An alanine in a loop of the target, a phage head closure protein from Sphingomonadales, offers its backbone for hydrogen bonding to two consecutive residues of a 118-residue starting nanobody. Every structure and outcome described here is computed, and no binding has been measured.

Target sequence: MAHSTLGAGRLRHPIKIRRAVLVNNGRGGQTKQWQTIASPRAEIIGLDGREAMIGHALTGISVSRVTIRWRAGILATDQVRLADGTNLAIAAPPYDPFGTRKWLTILATTEGVEPDDGQ

Starting nanobody: QVQLVESGGGLVQAGGSLRLSCVVSGSGFVDVVMGWYRQAPGKQRELVAAIFGVGRTKYVDSVKGRFTISKDNAKKTVYLQMNSLKPEDTADYFCNLIRFGGGLRSVWGQGTQVTVSS

A model of the two together, with the target as the first chain:
Amino acid sequence: MAHSTLGAGRLRHPIKIRRAVLVNNGRGGQTKQWQTIASPRAEIIGLDGREAMIGHALTGISVSRVTIRWRAGILATDQVRLADGTNLAIAAPPYDPFGTRKWLTILATTEGVEPDDGQ
Amino acid sequence: QVQLVESGGGLVQAGGSLRLSCVVSGSGFVDVVMGWYRQAPGKQRELVAAIFGVGRTKYVDSVKGRFTISKDNAKKTVYLQMNSLKPEDTADYFCNLIRFGGGLRSVWGQGTQVTVSS
């Protein structure tokens, strides 16, 4: 089916965009804290059909397409947190699929997620 | 259309080194994950190393410390530097690309043979 135009009704999943910040720990060192920088709603589509099977069979690497309303300032080092608590790392630079500044595509994966020690 | 061409395989003595290259052709897509996979006779194809579009890397445990994956974006080339080679590294090595351009797709190269003699 043609998916070149997205409506806001497809953005059903609440997510958090989180960023690591280094904070002084009071002992001369720094610790990493994850802060929520945005809480948009998203469309989440995993690899499907043959592509999904190939990715899982080879490495366990899976890539999901996470689409939100366009916004600036999402960094390659940010993480996506799903409502169920799953954290995803950004696999490629976020992408504006139509160049219209309406949508932003985040290609996200479970590989390379740093533990959330602030649980 | 995307094509992947591997090179750099060959015959090498145990303890030696090789560098594999994978050149990506084509345009109009985002490179999400590029990886090297290998398949020995009678075995399933397995991941060796992967590099993500953001630069993060992953290695199978058996090659950590010996192999290094890297990417040259200007040359559209992914490298696998293989040091301290062992006979069990003997396999066909394949480059794989997961790309995004209207959808997520996986593309394979033709492979390059690596043979490590004892």

Numbering runs sequentially along each chain, without an antibody scheme. The alanine is target A91, and the nanobody meets it with CDR2, the second of its three binding loops. CDR1 and CDR3 lie against a patch around target L107. All mutations are in the binder, and the starting design is the first running best.

## Trial 1: F52, G53, L104

F52→Y/G53→V/L104→Y enlarges three interface residues. F52 rests on target I61, A91, T109 and E111, G53 bonds to the target A91 backbone, and L104 touches target L47 and V63. With these mutations in place, the binder is predicted to fall far below the running best. No reliable pose emerges, so the cause is unclear.

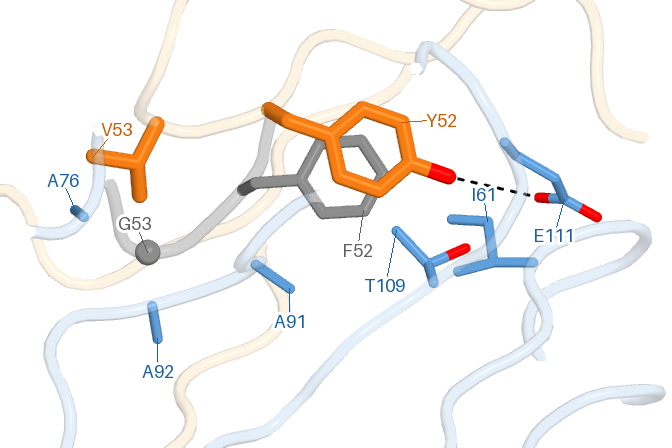
F52→Y and G53→V near target I61, A91 and E111, with old side chains gray, new ones orange and target residues blue. Only one of the repeated predictions is pictured each time, with dashes for its possible hydrogen bonds; only those that persist from model to model count as bonds in the text.

## Trial 2: F52, F100

F52→Y/F100→Y adds a hydroxyl to two rings, one beside target A91 and E111, the other against target R65, Y95 and L107. The binder outperforms the running best in the prediction, and both mutations are carried forward. Y52 keeps target A91 and E111, while Y100 touches target L47, R65 and L107 and hydrogen-bonds to R65. Tyrosine plausibly suits this mixture of leucines and arginine, although neither mutation is tested alone.

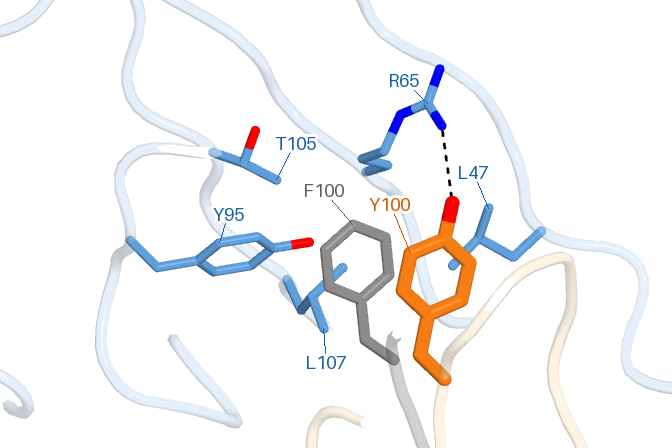
F100→Y among target L47, R65, Y95 and L107.

## Trial 3: Y52, R56, S106

Y52→W/R56→I/S106→M alters the ring on target A91, an arginine bonded to the backbone of target I90 and E111, and a serine touching target A52. The binder bearing them is expected to hold the target far less well than the running best. It cannot be placed with confidence. Isoleucine cannot reproduce the arginine's hydrogen bonds, which may contribute.

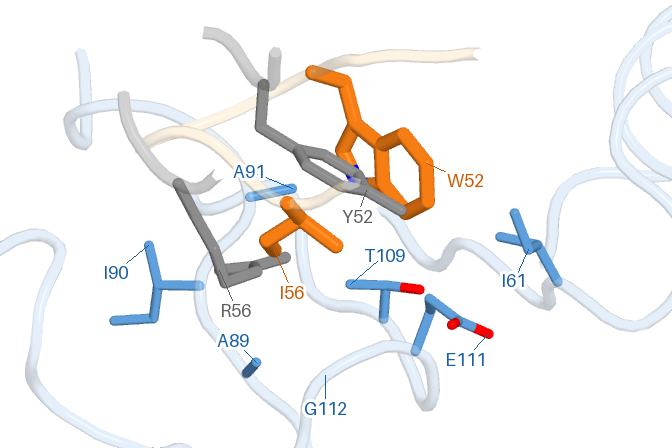
Y52→W and R56→I beside target I90, A91 and E111.

## Trial 4: N96, Y100, S106

In N96→S/Y100→V/S106→Y, N96 has no steady partner, Y100 bonds to target R65, and S106 touches target A52. The variant is predicted to bind worse. The pose shifts, and V100 retains only target L107, while Y106 reaches target E51 and I54. Valine is probably too short to span the tyrosine's patch.

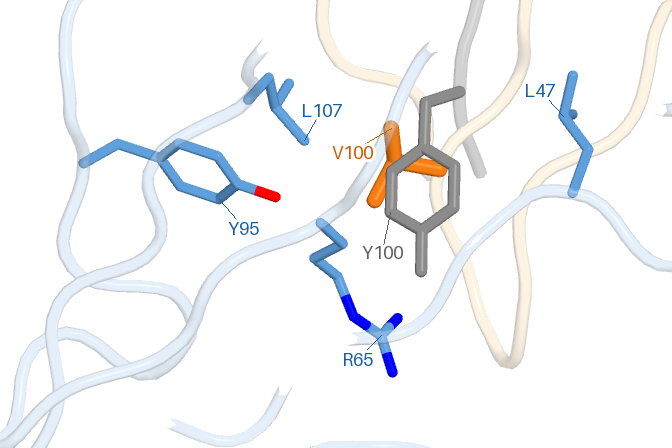
Y100→V with target L47, R65 and L107.

## Trial 5: V54, S106

V54→Y/S106→R replaces the serine on target A52 and a valine nestled among target A76 and I90 through P93. The pair leaves the nanobody a far weaker predicted binder. There is no dependable pose, but a tyrosine may be too large for the valine's niche.

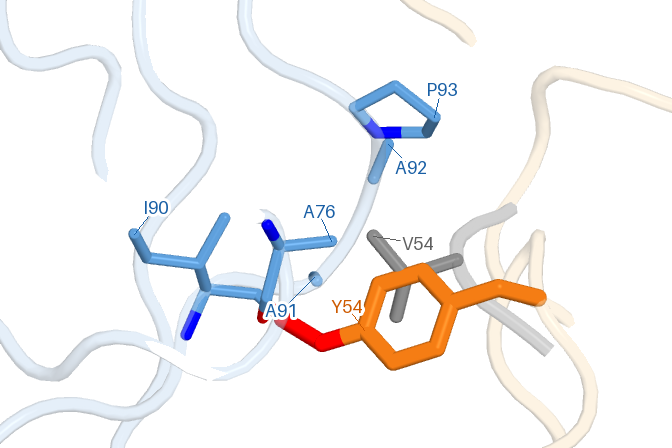
V54→Y against target A76 and I90 through P93.

## Trial 6: Y52, S106

Y52→M/S106→H changes the residues resting on target A91 and E111 and on target A52, respectively. The computed verdict is destabilizing for binding. M52 keeps both partners and adds target T109, and H106 meets target G55 and T59. Binder R105 loses its salt bridge to target E51, but the contacts offer no clear explanation.

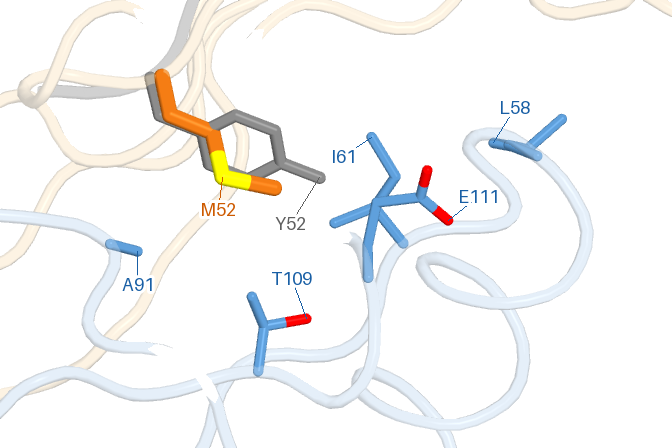
Y52→M near target A91, T109 and E111.

## Trial 7: Y100, S106

Y100→H/S106→N shrinks the ring lying on target L47, R65 and L107 and replaces the serine on target A52. With both in place, the modelled binder underperforms the running best. In a shifted pose, H100 hydrogen-bonds to target R65 and Y95 but leaves target L47, and N106 has no steady partner. Hydrogen bonding alone seems not to replace the tyrosine's nonpolar reach.

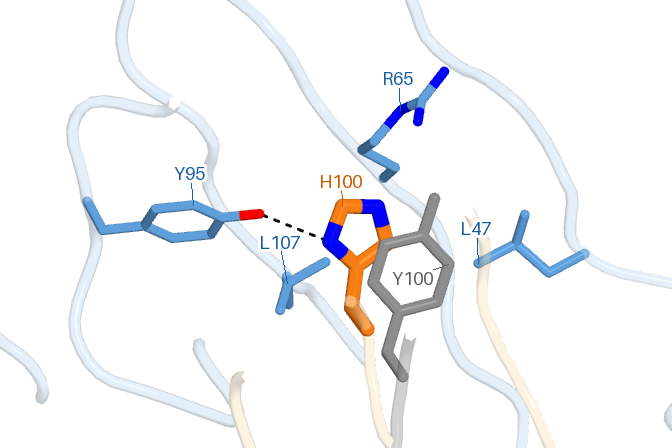
Y100→H among target L47, R65, Y95 and L107.

## Trial 8: D31, V33, G53

In D31→P/V33→I/G53→A, D31 grazes target A92, V33 grazes target L58, and G53 bonds to the target A91 backbone. The binder is computed to outperform the running best, and all three mutations are carried forward. P31 and I33 remain marginal contacts, while A53 keeps the backbone bond and adds packing against target A92. Binder N96 and W108 gain target H56, though the salt bridge to target E51 is lost. Proline and alanine may stiffen their loops, but the individual contributions are unresolved.

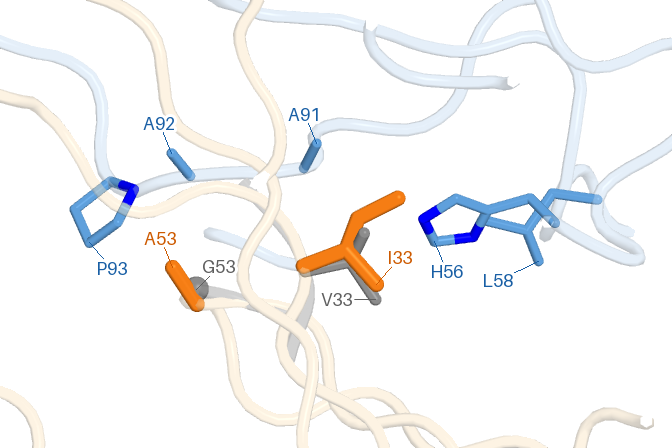
G53→A and V33→I with target H56, L58, A91 and A92.

## Trial 9: Y52, R105

Y52→F/R105→K makes two conservative exchanges. Y52 now hydrogen-bonds to target E111, and R105 only brushes target A52. This binder is predicted to stick about as well as the running best, which stays unchanged. F52 still touches target A91 and E111, suggesting that the hydroxyl here is dispensable.

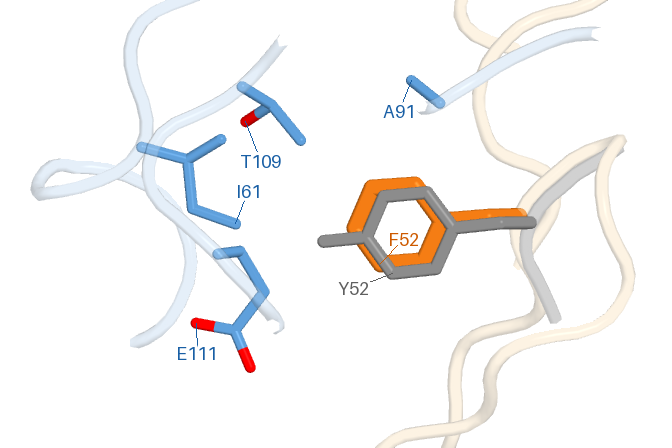
Y52→F beside target A91, T109 and E111.

## Trial 10: Y52, Y100, S106

Y52→F/Y100→L/S106→D replaces the tyrosines bonded to target E111 and R65 and the serine on target A52. The variant is expected to bind far worse. The pose moves, L100 holds only target L107, and D106 skims target T59. Since F52 is tolerated in trial 9, suspicion falls on the lost ring at 100, the new charge at 106, or both.

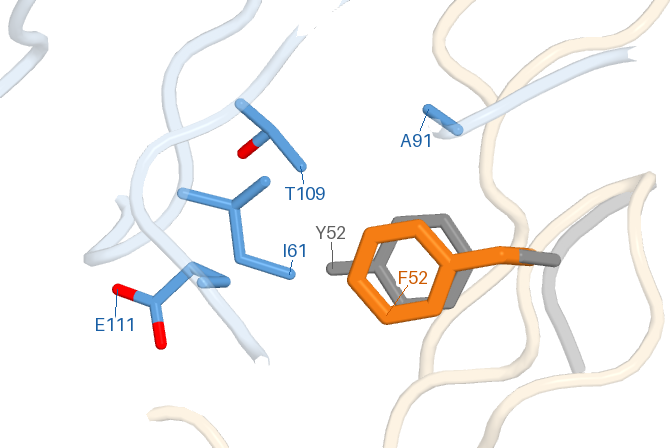
Y52→F with target I61, A91, T109 and E111.

## Trial 11: R99, G101, G103

R99→Y/G101→D/G103→S changes three CDR3 residues that lack steady target contacts. It leaves the nanobody an about equally good predicted binder and is not kept. The new residues find no lasting partners either, which probably explains the tolerance.

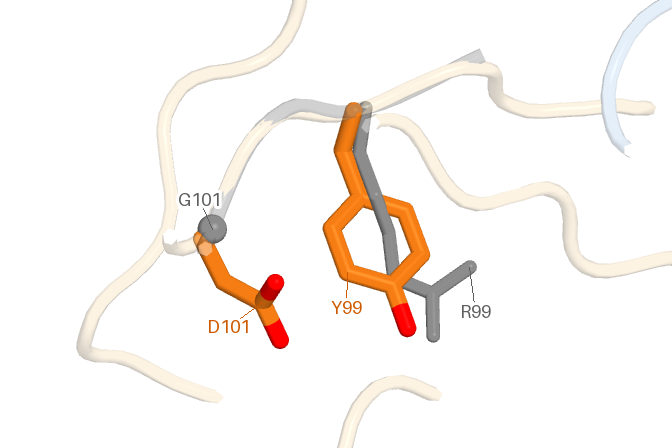
R99→Y and G101→D, with no target residue near enough to draw.

## Trial 12: R56, N96, I98

R56→L/N96→W/I98→L removes the arginine bonded to the backbone of target I90 and E111, along with two residues touching target H56. The computed verdict is strongly destabilizing for binding. In the altered pose, L56 hardly reaches the target, W96 lies on target A57 and L58, and L98 meets target I54. These nonpolar contacts apparently cannot compensate for the lost hydrogen bonds.

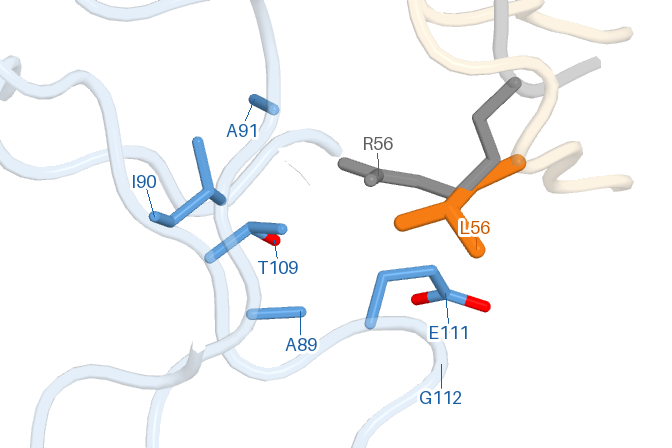
R56→L near target I90, E111 and G112.

## Trial 13: R56, K58, Y100

R56→L/K58→R/Y100→F alters three polar links: R56 to the target backbone, the K58 salt bridge to target E111, and Y100 to target R65. With these changes, the binder is predicted to trail the running best by a wide margin. No trustworthy pose results. Position 58 keeps its charge, so the missing hydrogen-bonding groups at 56 and 100 are likelier causes.

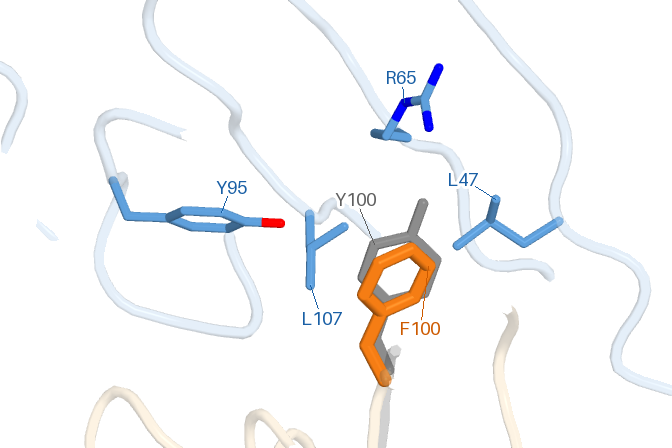
Y100→F near target L47, R65 and L107, with the variant laid onto the earlier design's pose.

## Trial 14: Y100, S106

Y100→K/S106→R puts positive charges at the positions touching target R65 and A52. The modelled binder greatly underperforms the running best. It shifts so that K100 touches only target Y95 and R106 bonds to the target I61 backbone. Lysine lacks the ring's broad face and may be repelled by target R65.

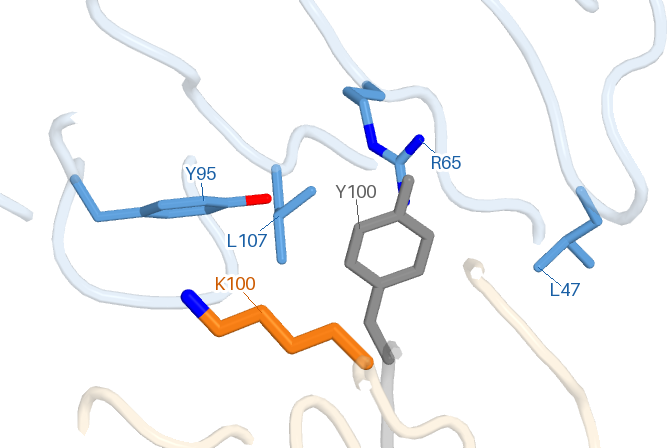
Y100→K among target L47, R65, Y95 and L107.

## Trial 15: Y52, Y100, L104

Y52→D/Y100→T/L104→I replaces the rings on target A91 and R65 and reshapes a leucine touching target L47, G49 and V63. The resulting binder is expected to stick far worse than the running best. Its placement is uncertain, but losing two rings and bringing an acid near target E111 could both be costly.

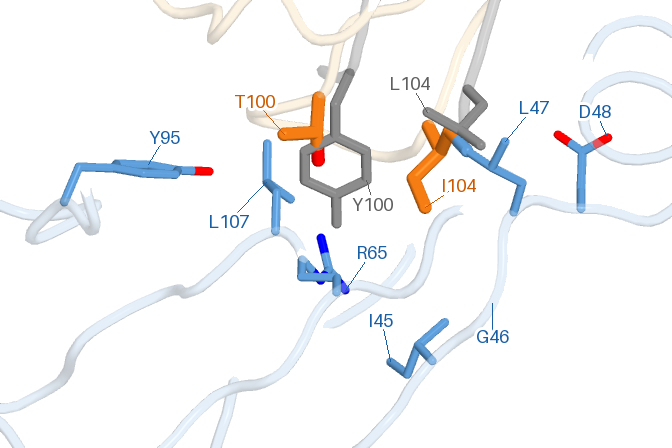
L104→I and Y100→T with target L47, R65 and L107.

## Trial 16: Y52, V54, Y100

Y52→D/V54→A/Y100→S shortens the same two tyrosines and the valine beside target A76 and I90. The variant is predicted to bind far worse. No convincing pose is found, perhaps because too much packing surface disappears at once.

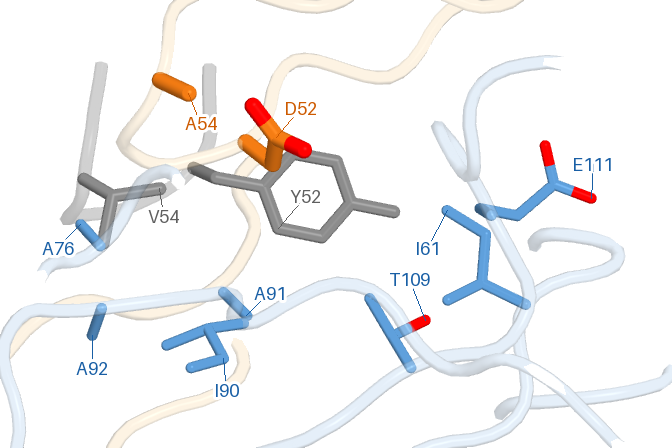
V54→A and Y52→D near target A76, I90, A91 and E111.

## Trial 17: I98, G103

I98→L/G103→S changes an isoleucine touching target H56 and a glycine without a steady partner. The pair leaves predicted binding about equal, and the running best stands. L98 moves to target A52, S103 stays free, and binder Y37 and N96 lose their hydrogen bonds to target H56. Those bonds therefore seem to matter little.

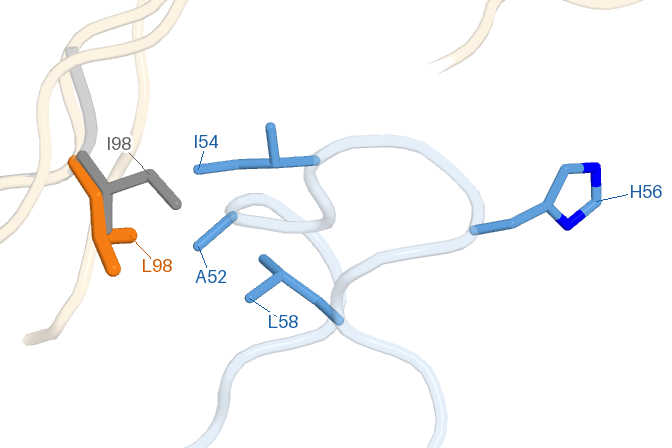
I98→L beside target A52, I54 and H56.

## Trial 18: A53, R56, K58

A53→L/R56→N/K58→H alters CDR2 where A53 meets target A91 and A92, R56 bonds to the target backbone, and K58 pairs with target E111. The computed effect on binding is strongly destabilizing. Without a secure pose the reasons are tentative: leucine may crowd the backbone pairing, and the shorter polar residues may not reach their partners.

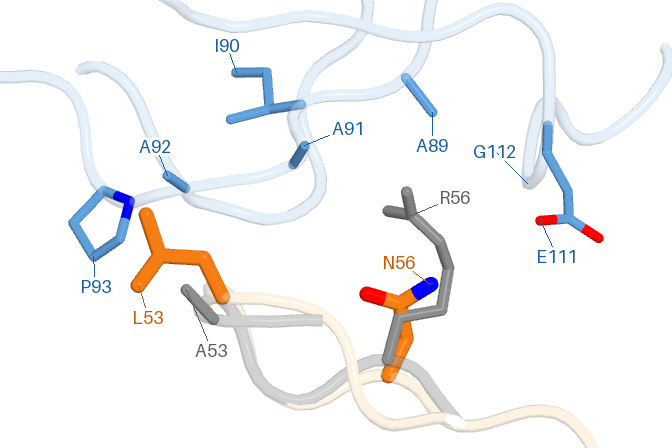
R56→N and A53→L near target I90, A91, A92 and E111, with the variant laid onto the earlier design's pose.

## Trial 19: Y52, I98

Y52→V/I98→S trims the ring contacting target A91, T109 and E111 and the isoleucine on target H56. With both in place, the binder is predicted to fall far short of the running best. The pose shifts, V52 keeps only target A91, and S98 has no steady contact. Since contact with target H56 seems dispensable in trial 17, the lost ring is the likelier cause, though it is not isolated.

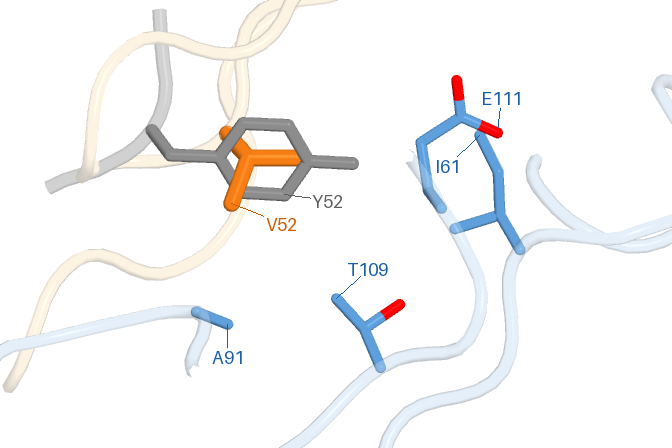
Y52→V with target I61, A91, T109 and E111.

## What the target favors

The overall best is the trial 8 design, carrying D31→P/V33→I/F52→Y/G53→A/F100→Y. It is predicted to bind far better than the start, with moderate confidence in the modelled interface.

Final nanobody: QVQLVESGGGLVQAGGSLRLSCVVSGSGFVPVIMGWYRQAPGKQRELVAAIYAVGRTKYVDSVKGRFTISKDNAKKTVYLQMNSLKPEDTADYFCNLIRYGGGLRSVWGQGTQVTVSS

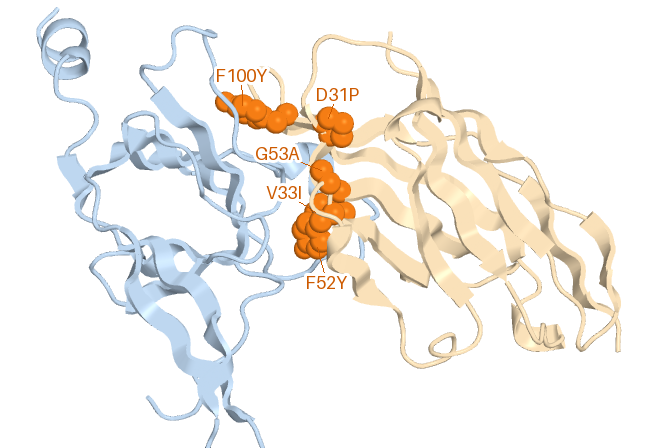
The final complex, with the target pale blue, the binder pale orange and side chains that differ from the start as orange spheres.

The predictions favor a binder whose CDR2 pairs with the backbone of target A91, using a small alanine at 53 and a compact valine at 54. Around that pairing they favor tyrosine or phenylalanine at 52, arginine at 56 to reach the backbone of target I90 and E111, and lysine at 58 opposite the charge of target E111. In CDR3 they favor tyrosine at 100, spanning target L47 and L107 while bonding to target R65, with leucine retained at 104.

Binder positions 99, 101 and 103 appear tolerant, as do conservative changes at 98 and 105. The predictions disfavor designs with bulky residues at 53 or 54, no ring at 52, or replacements for R56, Y100 or S106. Because these mutations all come in combinations, each preference for a single position remains an inference.